The target was a coiled coil domain-containing protein from Gemmatimonadota, possibly one domain of a longer chain: MDWKAKFQDVLTDLERERDELRVRMHLAKAEARDELAKLDEKLDELRFRAGAARTEAKSAMGEIGEAAGRLADEIREGYDRVRKTL
The binder was an antibody Fv, shown here in its starting form, heavy chain first and then light: VH: QVQLVQSGAEVKETGESLNISCKVSGNSFTGYILSWVRQMPGNGLEWMGRIGLGSSLINYRPSFQGHVTISADKSTSTAYLQWRSLKASDTAMYYCARRGLLRAGGYGGGGAFDIWGQGTMVTVSS VL: EIVMTQSPLTLPVTPGAPASISCRSSQSLVYINGNNYLDWYLQKPGQSPQLLIYLVSNRASGVPDRFSGSGSGTDFTLKISRVEAEDVGVYYCMQDLALPDFGQGTRLEIK

Co-folded model of the target and the binder:
């Protein structure tokens, strides 16, 4: 199972969701802007974890994938919250 | 204008503790990531670690993990770099730097250090 | 760790002449969005580092257009079309695809 490719797919999807929301954020209230800024930090953390996975031993990949999955779900939920306020 | 204002120079002895700070001045309340960068005398730049002020997520370069602690106070937008026990080899200039949000057609992940603090010189004698 | 190798380490330049600094990474800096996460910084004598170029070729605000960057993958170049006295300092490339790594620096000198 190629966990590196799965990380890249997840990152690609989340980057697209962020870009779509940011097109409309100039009209958003401060709370939505603050939430998206916090999500930018979390997405950058997911990128760092994907970078670490490129250099990690195979035995650690399962734990990295599970933690990355939880963070990705958190980011998606955050994007859903921001979307509902638009 | 956003500025990063660091605490003043420190002269310490081996074994002492130290906490230096980096405050975001101005009225910027957007989330950002602050990094600490070391420059030993006569040497280049070395990234030590970072903290997201909004997320509280912290990352260290492995060589610094356990030797320094990075933290922040969200209410004052201030990041900290702390040693429990200084070594002579900790003598260096320490910069904080903000990760900028760079766009290639919009906000993207990853960025450059677009704002730097003025530096805090730490001198550790034995 | 991504090893960042700069050359030359010391670059004496006649005022008004062009300058070129090479930076090579031990692995590709291309992210999934197609960008190369390679930046350039200048540290003038006695000052904090300042951002010059981000994502290979984009000049930071206030940076003169005599500075330009190019490259992709693992090989990158910073060029100064006409060196001025104010350009003296140490130039660093940095990767930011993973945990940031700086090159060892290139000291630009006026001869």
């Amino acid at each position: 199972m190629d966990w590196k490719a799965k990380f890249q797919d997840v990152l690609t999807d989340l980057e697209r969701e962020r870009d779509e929301l940011r097109v409309r954020m100039h009209l958003a209230k401060a709370e939505a802007r603050d939430e998206l800024a916090k999500l930018d930090e979390k997405l950058d953390e997911l990128r760092f974890r994907a970078g670490a996975a490129r250099t990690e031993a195979k035995s650690a990949m399962g734990e990295i994938g599970e933690a990355a999955g939880r963070l990705a779900d958190e980011i998606r939920e955050g994007y859903d919250r921001v979307r509902k306020t638009l | 204008q956003v500025q990063l204002v660091q605490s003043g120079a420190e002269v310490k002895e081996t074994g002492e503790s130290l906490n230096i700070s980096c405050k975001v001045s101005g009225n910027s309340f957007t989330g950002y990531i602050l990094s600490w960068v070391r420059q030993m005398p006569g040497n280049g730049l070395e990234w030590m670690g970072r903290i997201g002020l909004g997320s509280s997520l912290i990352n260290y370069r492995p060589s610094f993990q356990g030797h320094v602690t990075i933290s922040a106070d969200k209410s004052t937008s201030t990041a900290y770099l702390q040693w429990r026990s200084l070594k002579a080899s900790d003598t260096a200039m320490y910069y904080c730097a903000r990760r900028g949000l760079l766009r290639a057609g919009g906000y993207g992940g990853g960025g450059a250090f677009d704002i730097w603090g003025q530096g805090t010189m730490v001198t550790v004698s034995s | 760790e991504i090893v960042m190798t700069q050359s030359p380490l010391t670059l004496p330049v006649t005022p008004g002449a062009p300058a070129s600094i090479s930076c090579r990474s031990s692995q590709s800096l291309v992210y999934i969005n197609g960008n190369n996460y390679l930046d350039w910084y200048l540290q003038k004598p006695g000052q904090s580092p300042q951002l010059l170029i981000y994502l290979v070729s984009n000049r930071a605000s206030g940076v003169p257009d005599r500075f330009s960057g190019s490259g992709s993958g693992t090989d990158f170049t910073l060029k100064i079309s006409r060196v001025e006295a104010e350009d003296v300092g140490v130039y660093y490339c940095m990767q930011d695809l993973a945990l940031p790594d700086f090159g060892q620096g290139t000291r630009l000198e006026i001869k």

Residues were numbered straight along each chain as shown. The antibody sat on the target's helices, over a strongly charged surface. The heavy chain covered the acidic side: Arg50 made salt bridges with target Asp44 and Glu45, Arg99 made another with Asp44, and Ser55 hydrogen-bonded to Glu41. The light chain lay nearer target Arg47, with Tyr31 and Tyr37 against it, while light Ile32 reached Gln8, Leu11 and Thr12. Between them was target Phe48, an exposed aromatic ring touched by both chains. Everything here was computed, the structures and the verdicts alike: a model judged how favorable each interface looked, and nothing was measured at the bench.

The first mutant carried four heavy-chain swaps: p.Tyr32Ser, p.Ile33Asn, p.Leu57Trp and p.Leu101Ile. Tyr32 had given a backbone hydrogen bond to target Glu41, Ile33 had rested against Glu41, Leu57 had covered Lys42 and Glu45, and Leu101 had only brushed Arg22 and Asp40. Predicted binding was much weaker, so the starting design stayed on as the template. The model could not settle on a reliable placement for this mutant, so there were no new contacts to read, and the four swaps could not be told apart.

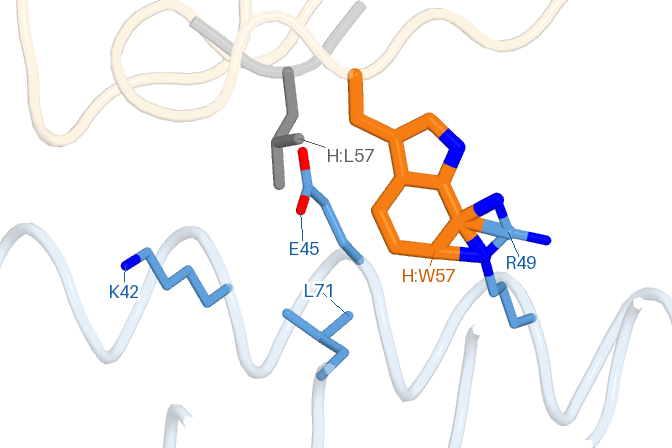
Heavy p.Leu57Trp, with the old side chain in gray, the new one in orange and target residues Lys42, Glu45, Arg49 and Leu71 in blue. Dashes in these pictures mark polar contacts in a single prediction; the description keeps to bonds found in a majority of the models.

Next came two swaps, heavy p.Gly54Lys and light p.Tyr31His. Gly54 had offered only a backbone hydrogen bond to target Glu41; Tyr31 had lain on Leu11 and Arg47 and hydrogen-bonded to Glu15. The model predicted stronger binding, and this mutant became the template. Lys54 kept the backbone bond, formed a salt bridge with target Asp34, and packed along Ala37, Lys38 and Glu41. His31 stayed on Arg47 and hydrogen-bonded to the backbone of Arg47 and Gly51. A positive charge placed near Asp34 probably helped, though the pair was never split.

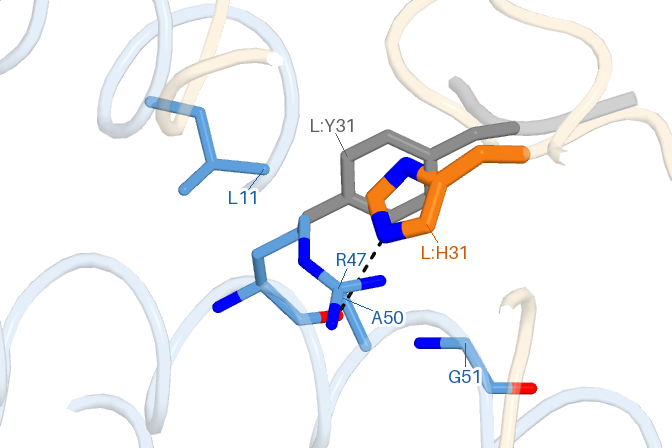
Light p.Tyr31His, with the old binder laid onto the new pose, beside target Leu11, Arg47, Ala50 and Gly51.

The third mutant took heavy p.Leu53Ile and p.Lys54Gly together with light p.Ile32Ser and p.Asp96Asn. Leu53 gave a backbone hydrogen bond to target Glu41, and Lys54 held its salt bridge to Asp34. Light Ile32 was set among Lys4, Phe7, Leu11 and Ala50, and light Asp96 made a backbone bond to Arg47. Predicted binding fell a long way, and the template was kept. No dependable pose came back. One plausible contributor was serine, small and polar, replacing a greasy side chain beside Phe7 and Leu11, but the other three swaps were equally open to blame.

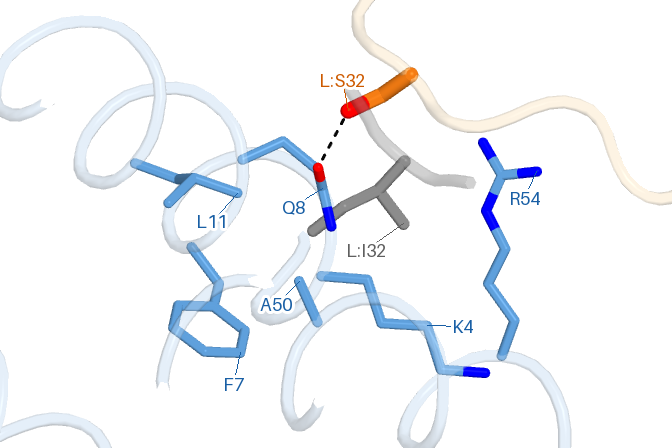
Light p.Ile32Ser, near target Lys4, Phe7, Gln8, Leu11, Ala50 and Arg54.

Then a single swap, heavy p.Phe29Tyr. Phe29 lay against target Met25 and Arg33. Predicted binding was essentially unchanged, and the template stayed put. Tyr29 touched the same two residues, which fits one aromatic ring standing in for another.

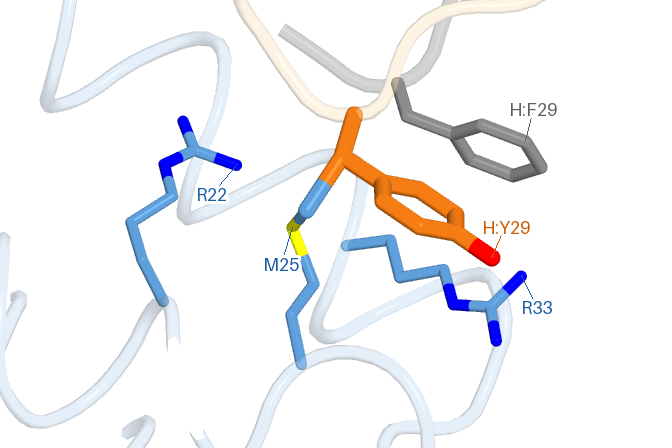
Heavy p.Phe29Tyr, against target Arg22, Met25 and Arg33.

Another single swap followed, heavy p.Arg99Tyr. Arg99 packed on target Asp44 and formed a salt bridge with it, despite having the like-charged Arg47 close by. The result was much weaker predicted binding, and the template was not replaced. The mutant had no trustworthy pose, but the likely reason was simple: tyrosine carries no positive charge to pair with Asp44.

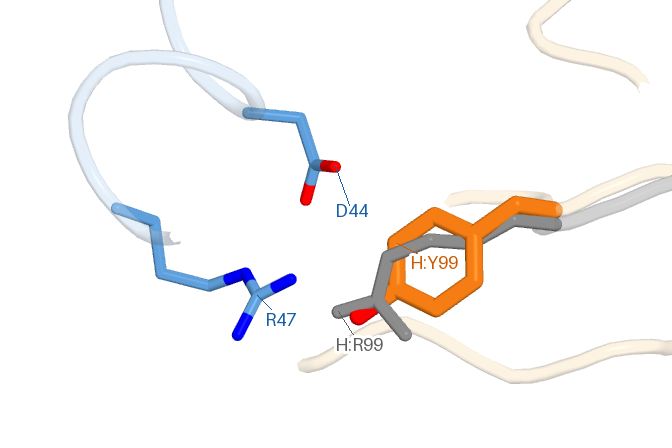
Heavy p.Arg99Tyr, with the mutant laid onto the earlier pose, near target Asp44 and Arg47.

Heavy p.Gly108Phe came next, also alone. Gly108 had done little more than graze target Arg18, Leu43 and Arg47. The model saw no real difference in predicted binding, and the template carried on. Phe108 found no steady partner on the target, although light Ala98 now touched Ala52. A position with so little contact probably had little to lose.

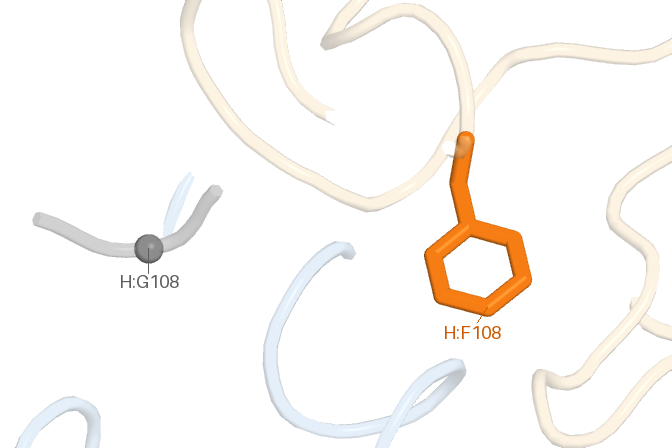
Heavy p.Gly108Phe, with the old binder laid onto the new pose and no target residue close enough to be drawn.

The seventh mutant changed one light-chain residue, p.Leu99Tyr. Leu99 sat on target Phe48. Predicted binding came out stronger, and Tyr99 entered the template. It covered Phe48 and reached Ala52 as well, while heavy Trp47 now touched Phe48 and light Ala98 met Gly51 and Ala52. With only one swap made, the gain belonged to it, and a larger aromatic side chain against an aromatic ring is a reasonable explanation.

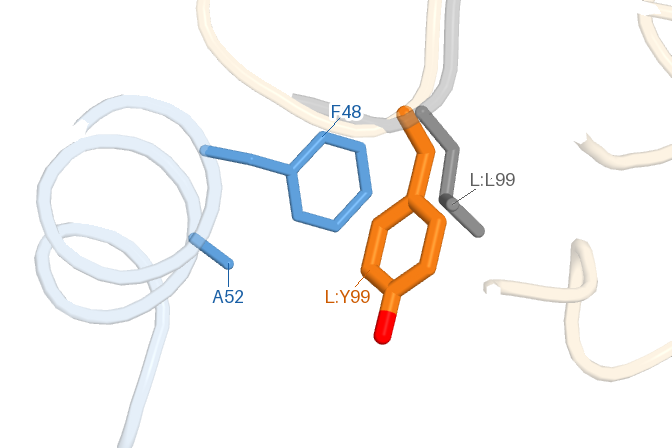
Light p.Leu99Tyr, at target Phe48 and Ala52.

Four swaps came together after that: heavy p.Ile33His and p.Lys54Arg, light p.Ser28Asp and p.Tyr99Glu. Ile33 rested on target Glu41, Lys54 bridged to Asp34, Ser28 just grazed Arg54, and Tyr99 covered Phe48 and Ala52. Predicted binding was weaker, so the template held. Several new contacts looked attractive: His33 hydrogen-bonded to the backbone of Glu41, Arg54 kept the salt bridge to Asp34, and Asp28 gained one with target Arg54. But Glu99 had no steady contact, and heavy Arg50 lost its salt bridge with Asp44. A charged glutamate was probably a poor partner for Phe48, though the swaps were not separated.

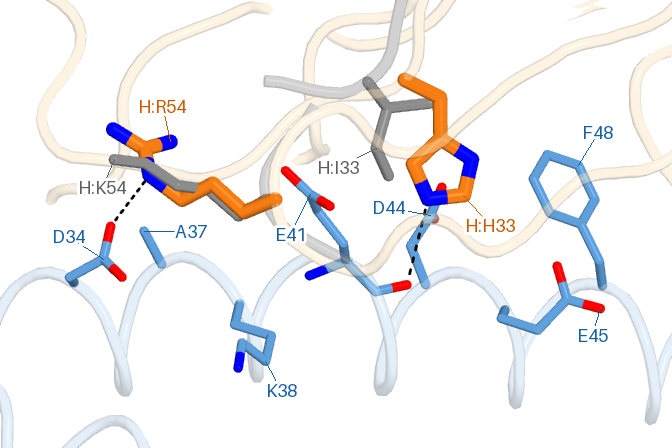
Heavy p.Lys54Arg and p.Ile33His, among target Asp34, Ala37, Lys38, Glu41, Asp44, Glu45 and Phe48.

Heavy p.Arg50Gln was tested by itself. Arg50 formed salt bridges with target Asp44 and Glu45 and packed on Phe48, with Arg47 nearby. Predicted binding was much weaker, and the template remained. No firm pose emerged for Gln50. Glutamine is polar but uncharged, so it could not have replaced those salt bridges.

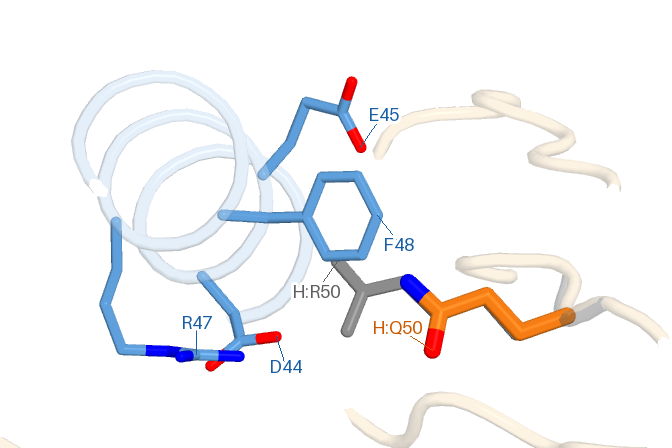
Heavy p.Arg50Gln, with the mutant laid onto the earlier pose, near target Asp44, Glu45, Arg47 and Phe48.

The next mutant combined heavy p.Tyr32Phe, p.Asn59Gly and p.Gly108Asp with light p.Asn33Leu. Tyr32 made its backbone bond to target Glu41, Asn59 hydrogen-bonded to Glu45 and packed on Phe48, Gly108 had no steady contact, and light Asn33 skimmed Leu11, Glu15 and Arg47. The model called it weaker in predicted binding, and the template went unchanged. Phe32 kept the backbone bond and Leu33 packed on Gln8 and Leu11, but Gly59 touched nothing. Glycine has no side chain to hold Glu45 or cover Phe48, which may explain the drop.

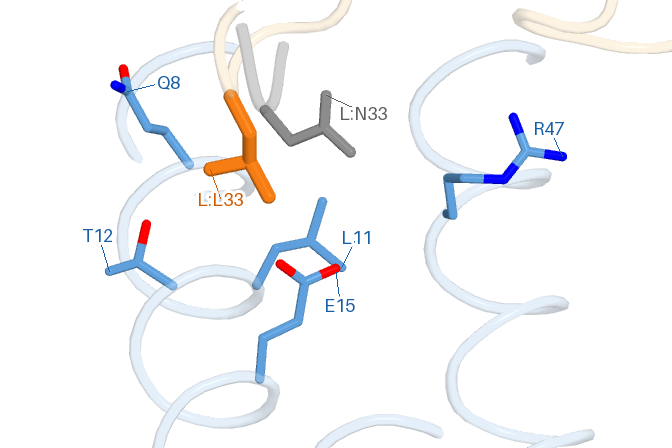
Light p.Asn33Leu, near target Gln8, Leu11, Thr12, Glu15 and Arg47.

Heavy p.Arg99Tyr then returned, this time with heavy p.Gly52His. Gly52 barely met target Glu41; Arg99 still held Asp44. Again predicted binding was much weaker, and the template survived. There was no reliable pose. Losing the arginine's charge had been enough on its own before, so this mutant said little about His52.

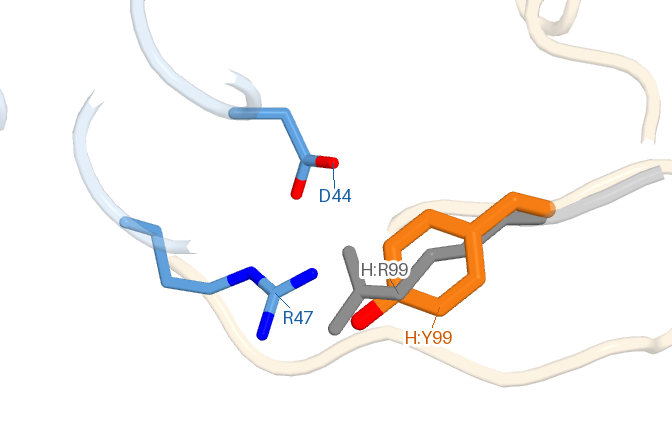
Heavy p.Arg99Tyr, with the mutant laid onto the earlier pose, near target Asp44 and Arg47.

Two more heavy-chain swaps followed, p.Tyr32Leu and p.Leu102Tyr. Tyr32 gave its backbone bond to target Glu41, and Leu102 had no lasting contact. Predicted binding was about level with the template, which was retained. Leu32 made the same backbone bond, Tyr102 packed on target Arg22, and heavy Gly31 gained a backbone bond to Asp40. Since residue 32 worked through its backbone, its side chain was probably less important.

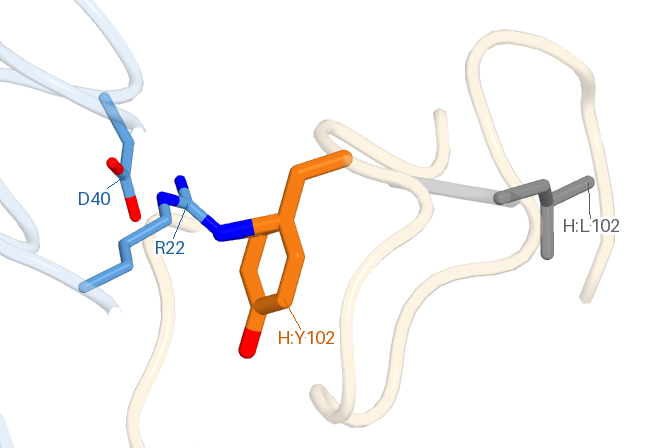
Heavy p.Leu102Tyr, with the old binder laid onto the new pose, near target Arg22 and Asp40.

The thirteenth mutant joined heavy p.Tyr32Leu and p.Leu53Ile with light p.His31Phe and p.Asn33Asp. Both heavy residues gave backbone bonds to target Glu41. Light His31 packed on Arg47 and bonded to its backbone, and Asn33 made only slight contact. Here predicted binding was stronger, and all four swaps passed into the template. Leu32 and Ile53 kept their backbone bonds, Phe31 spread over Arg47, Ala50 and Gly51, and Asp33 gained a backbone bond to Gln8. Phenylalanine's broader packing may have contributed, but no single swap could claim the gain.

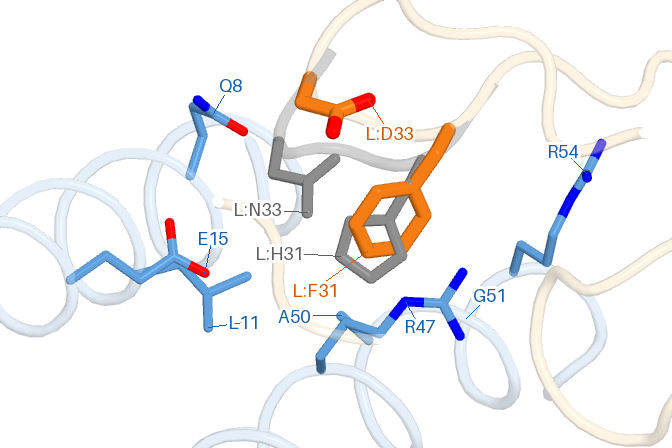
Light p.His31Phe and p.Asn33Asp, among target Gln8, Leu11, Glu15, Arg47, Ala50, Gly51 and Arg54.

Then came heavy p.Gly52Ser with light p.Ile32Met, p.Asp33Leu and p.Leu97Phe. Gly52 was only just in reach of target Glu41. Ile32 packed on Lys4, Phe7 and Gln8, Asp33 gave its backbone bond to Gln8, and Leu97 made one to Arg47 while covering Arg54. Predicted binding was much weaker, and the template stood. With no dependable pose, the contacts could not explain which swap did the damage.

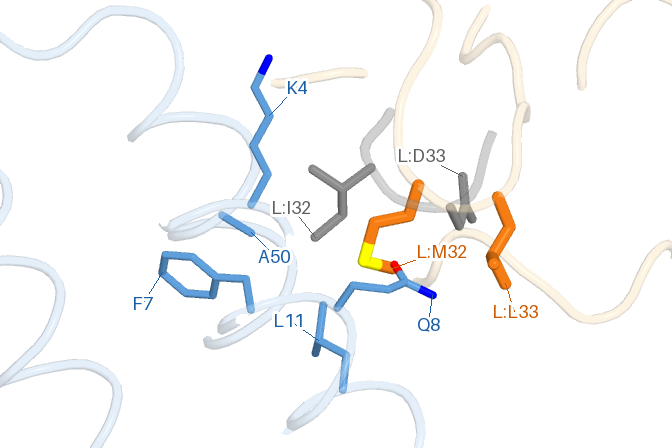
Light p.Ile32Met and p.Asp33Leu, with the mutant laid onto the earlier pose, near target Lys4, Phe7, Gln8, Leu11 and Ala50.

The following mutant was all heavy chain: p.Gly31Asp, p.Ile53Ser, p.Leu102Val and p.Gly109Ser. Gly31 made a backbone bond to target Asp40, Ile53 one to Glu41, and Gly109 one to Glu15; Leu102 scarcely touched Arg22. The prediction was weaker binding, and the template kept its place. Ser53 added a side-chain hydrogen bond to Glu41, but Ser109 lost the bond to Glu15, and Asp31 now faced Asp40. Two negative charges close together were a likely cost, though not an isolated one.

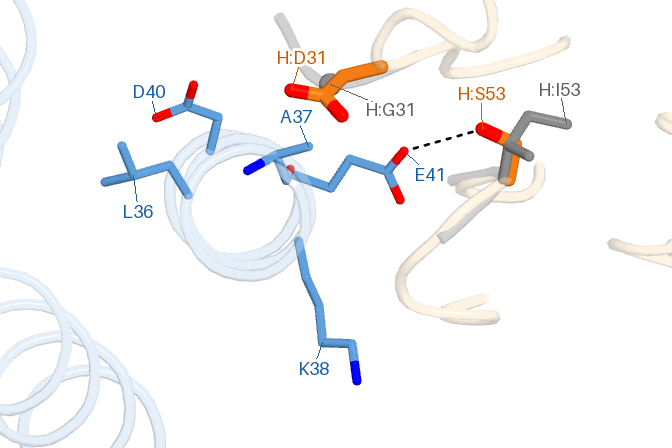
Heavy p.Gly31Asp and p.Ile53Ser, near target Leu36, Ala37, Lys38, Asp40 and Glu41.

Heavy p.Gly31Asp appeared again, with heavy p.Arg50Leu and light p.Ser28Trp and p.Tyr99His. Arg50 held target Asp44 and Glu45, Gly31 and light Ser28 gave backbone bonds to Asp40 and Arg54, and Tyr99 lay on Phe48. Predicted binding was much weaker, and the template was left alone. The pose was unreliable. Leucine, like glutamine before it, has no charge for the acidic pair, so Arg50 was a fair suspect among the four.

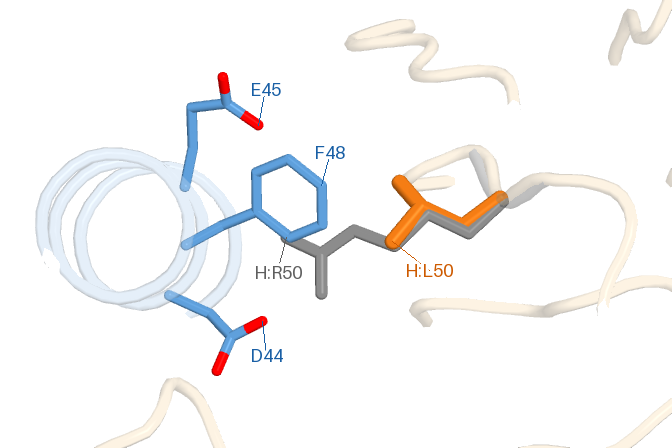
Heavy p.Arg50Leu, with the mutant laid onto the earlier pose, near target Asp44, Glu45 and Phe48.

The seventeenth mutant paired heavy p.Gly31Glu and p.Gly109Ser with light p.Phe31His and p.Leu97Phe. The two glycines made backbone bonds to target Asp40 and Glu15, Phe31 covered Arg47, Ala50 and Gly51, and Leu97 bonded to Arg47 through its backbone and packed on Arg54. Predicted binding was much weaker, and the template did not move. Glu31 and Ser109 had no steady contacts, His31 kept only Arg47, and Phe97 moved to Gly51. The loss of so many contacts at once probably mattered more than any one of them.

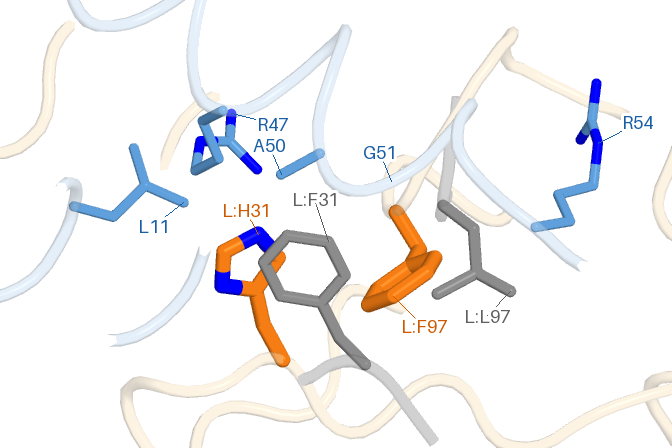
Light p.Phe31His and p.Leu97Phe, near target Leu11, Arg47, Ala50, Gly51 and Arg54.

That was the last mutant, and the best design was the template set by the thirteenth. Relative to the start it carried heavy p.Tyr32Leu, p.Leu53Ile and p.Gly54Lys and light p.Tyr31Phe, p.Asn33Asp and p.Leu99Tyr, and its predicted binding was far stronger: VH: QVQLVQSGAEVKETGESLNISCKVSGNSFTGLILSWVRQMPGNGLEWMGRIGIKSSLINYRPSFQGHVTISADKSTSTAYLQWRSLKASDTAMYYCARRGLLRAGGYGGGGAFDIWGQGTMVTVSS VL: EIVMTQSPLTLPVTPGAPASISCRSSQSLVFIDGNNYLDWYLQKPGQSPQLLIYLVSNRASGVPDRFSGSGSGTDFTLKISRVEAEDVGVYYCMQDLAYPDFGQGTRLEIK

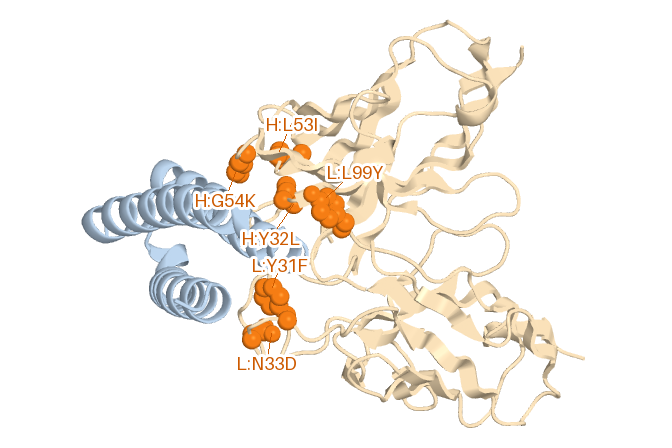
The whole final complex, with the target in pale blue, the binder in pale orange and the side chains that differ from the start as orange spheres.

So what did this target want from a binder? The predictions most clearly favored arginine at heavy 50 and 99, facing target Asp44 and Glu45; a single uncharged replacement at either position was enough to weaken predicted binding greatly. They also favored a large aromatic at light 99 over target Phe48. Tyrosine beat leucine there on its own, while glutamate and histidine appeared only in losing combinations.

Other preferences were less certain, because the swaps came in groups. Lysine at heavy 54 suited Asp34. Light 31 looked best as phenylalanine over Arg47, Ala50 and Gly51, and light 32 as isoleucine near Lys4 and Phe7. Heavy Asn59 seemed worth keeping for Glu45 and Phe48. Acidic residues at heavy 31, near Asp40, appeared only in weaker mutants, as did serine at heavy 109 and phenylalanine at light 97, so all three were best avoided. Heavy 29 accepted either aromatic, and heavy 108 accepted phenylalanine without gain. In short, the predictions favored positive charge against the acidic patch, aromatic cover for Phe48, and no added negative charge beside Asp40.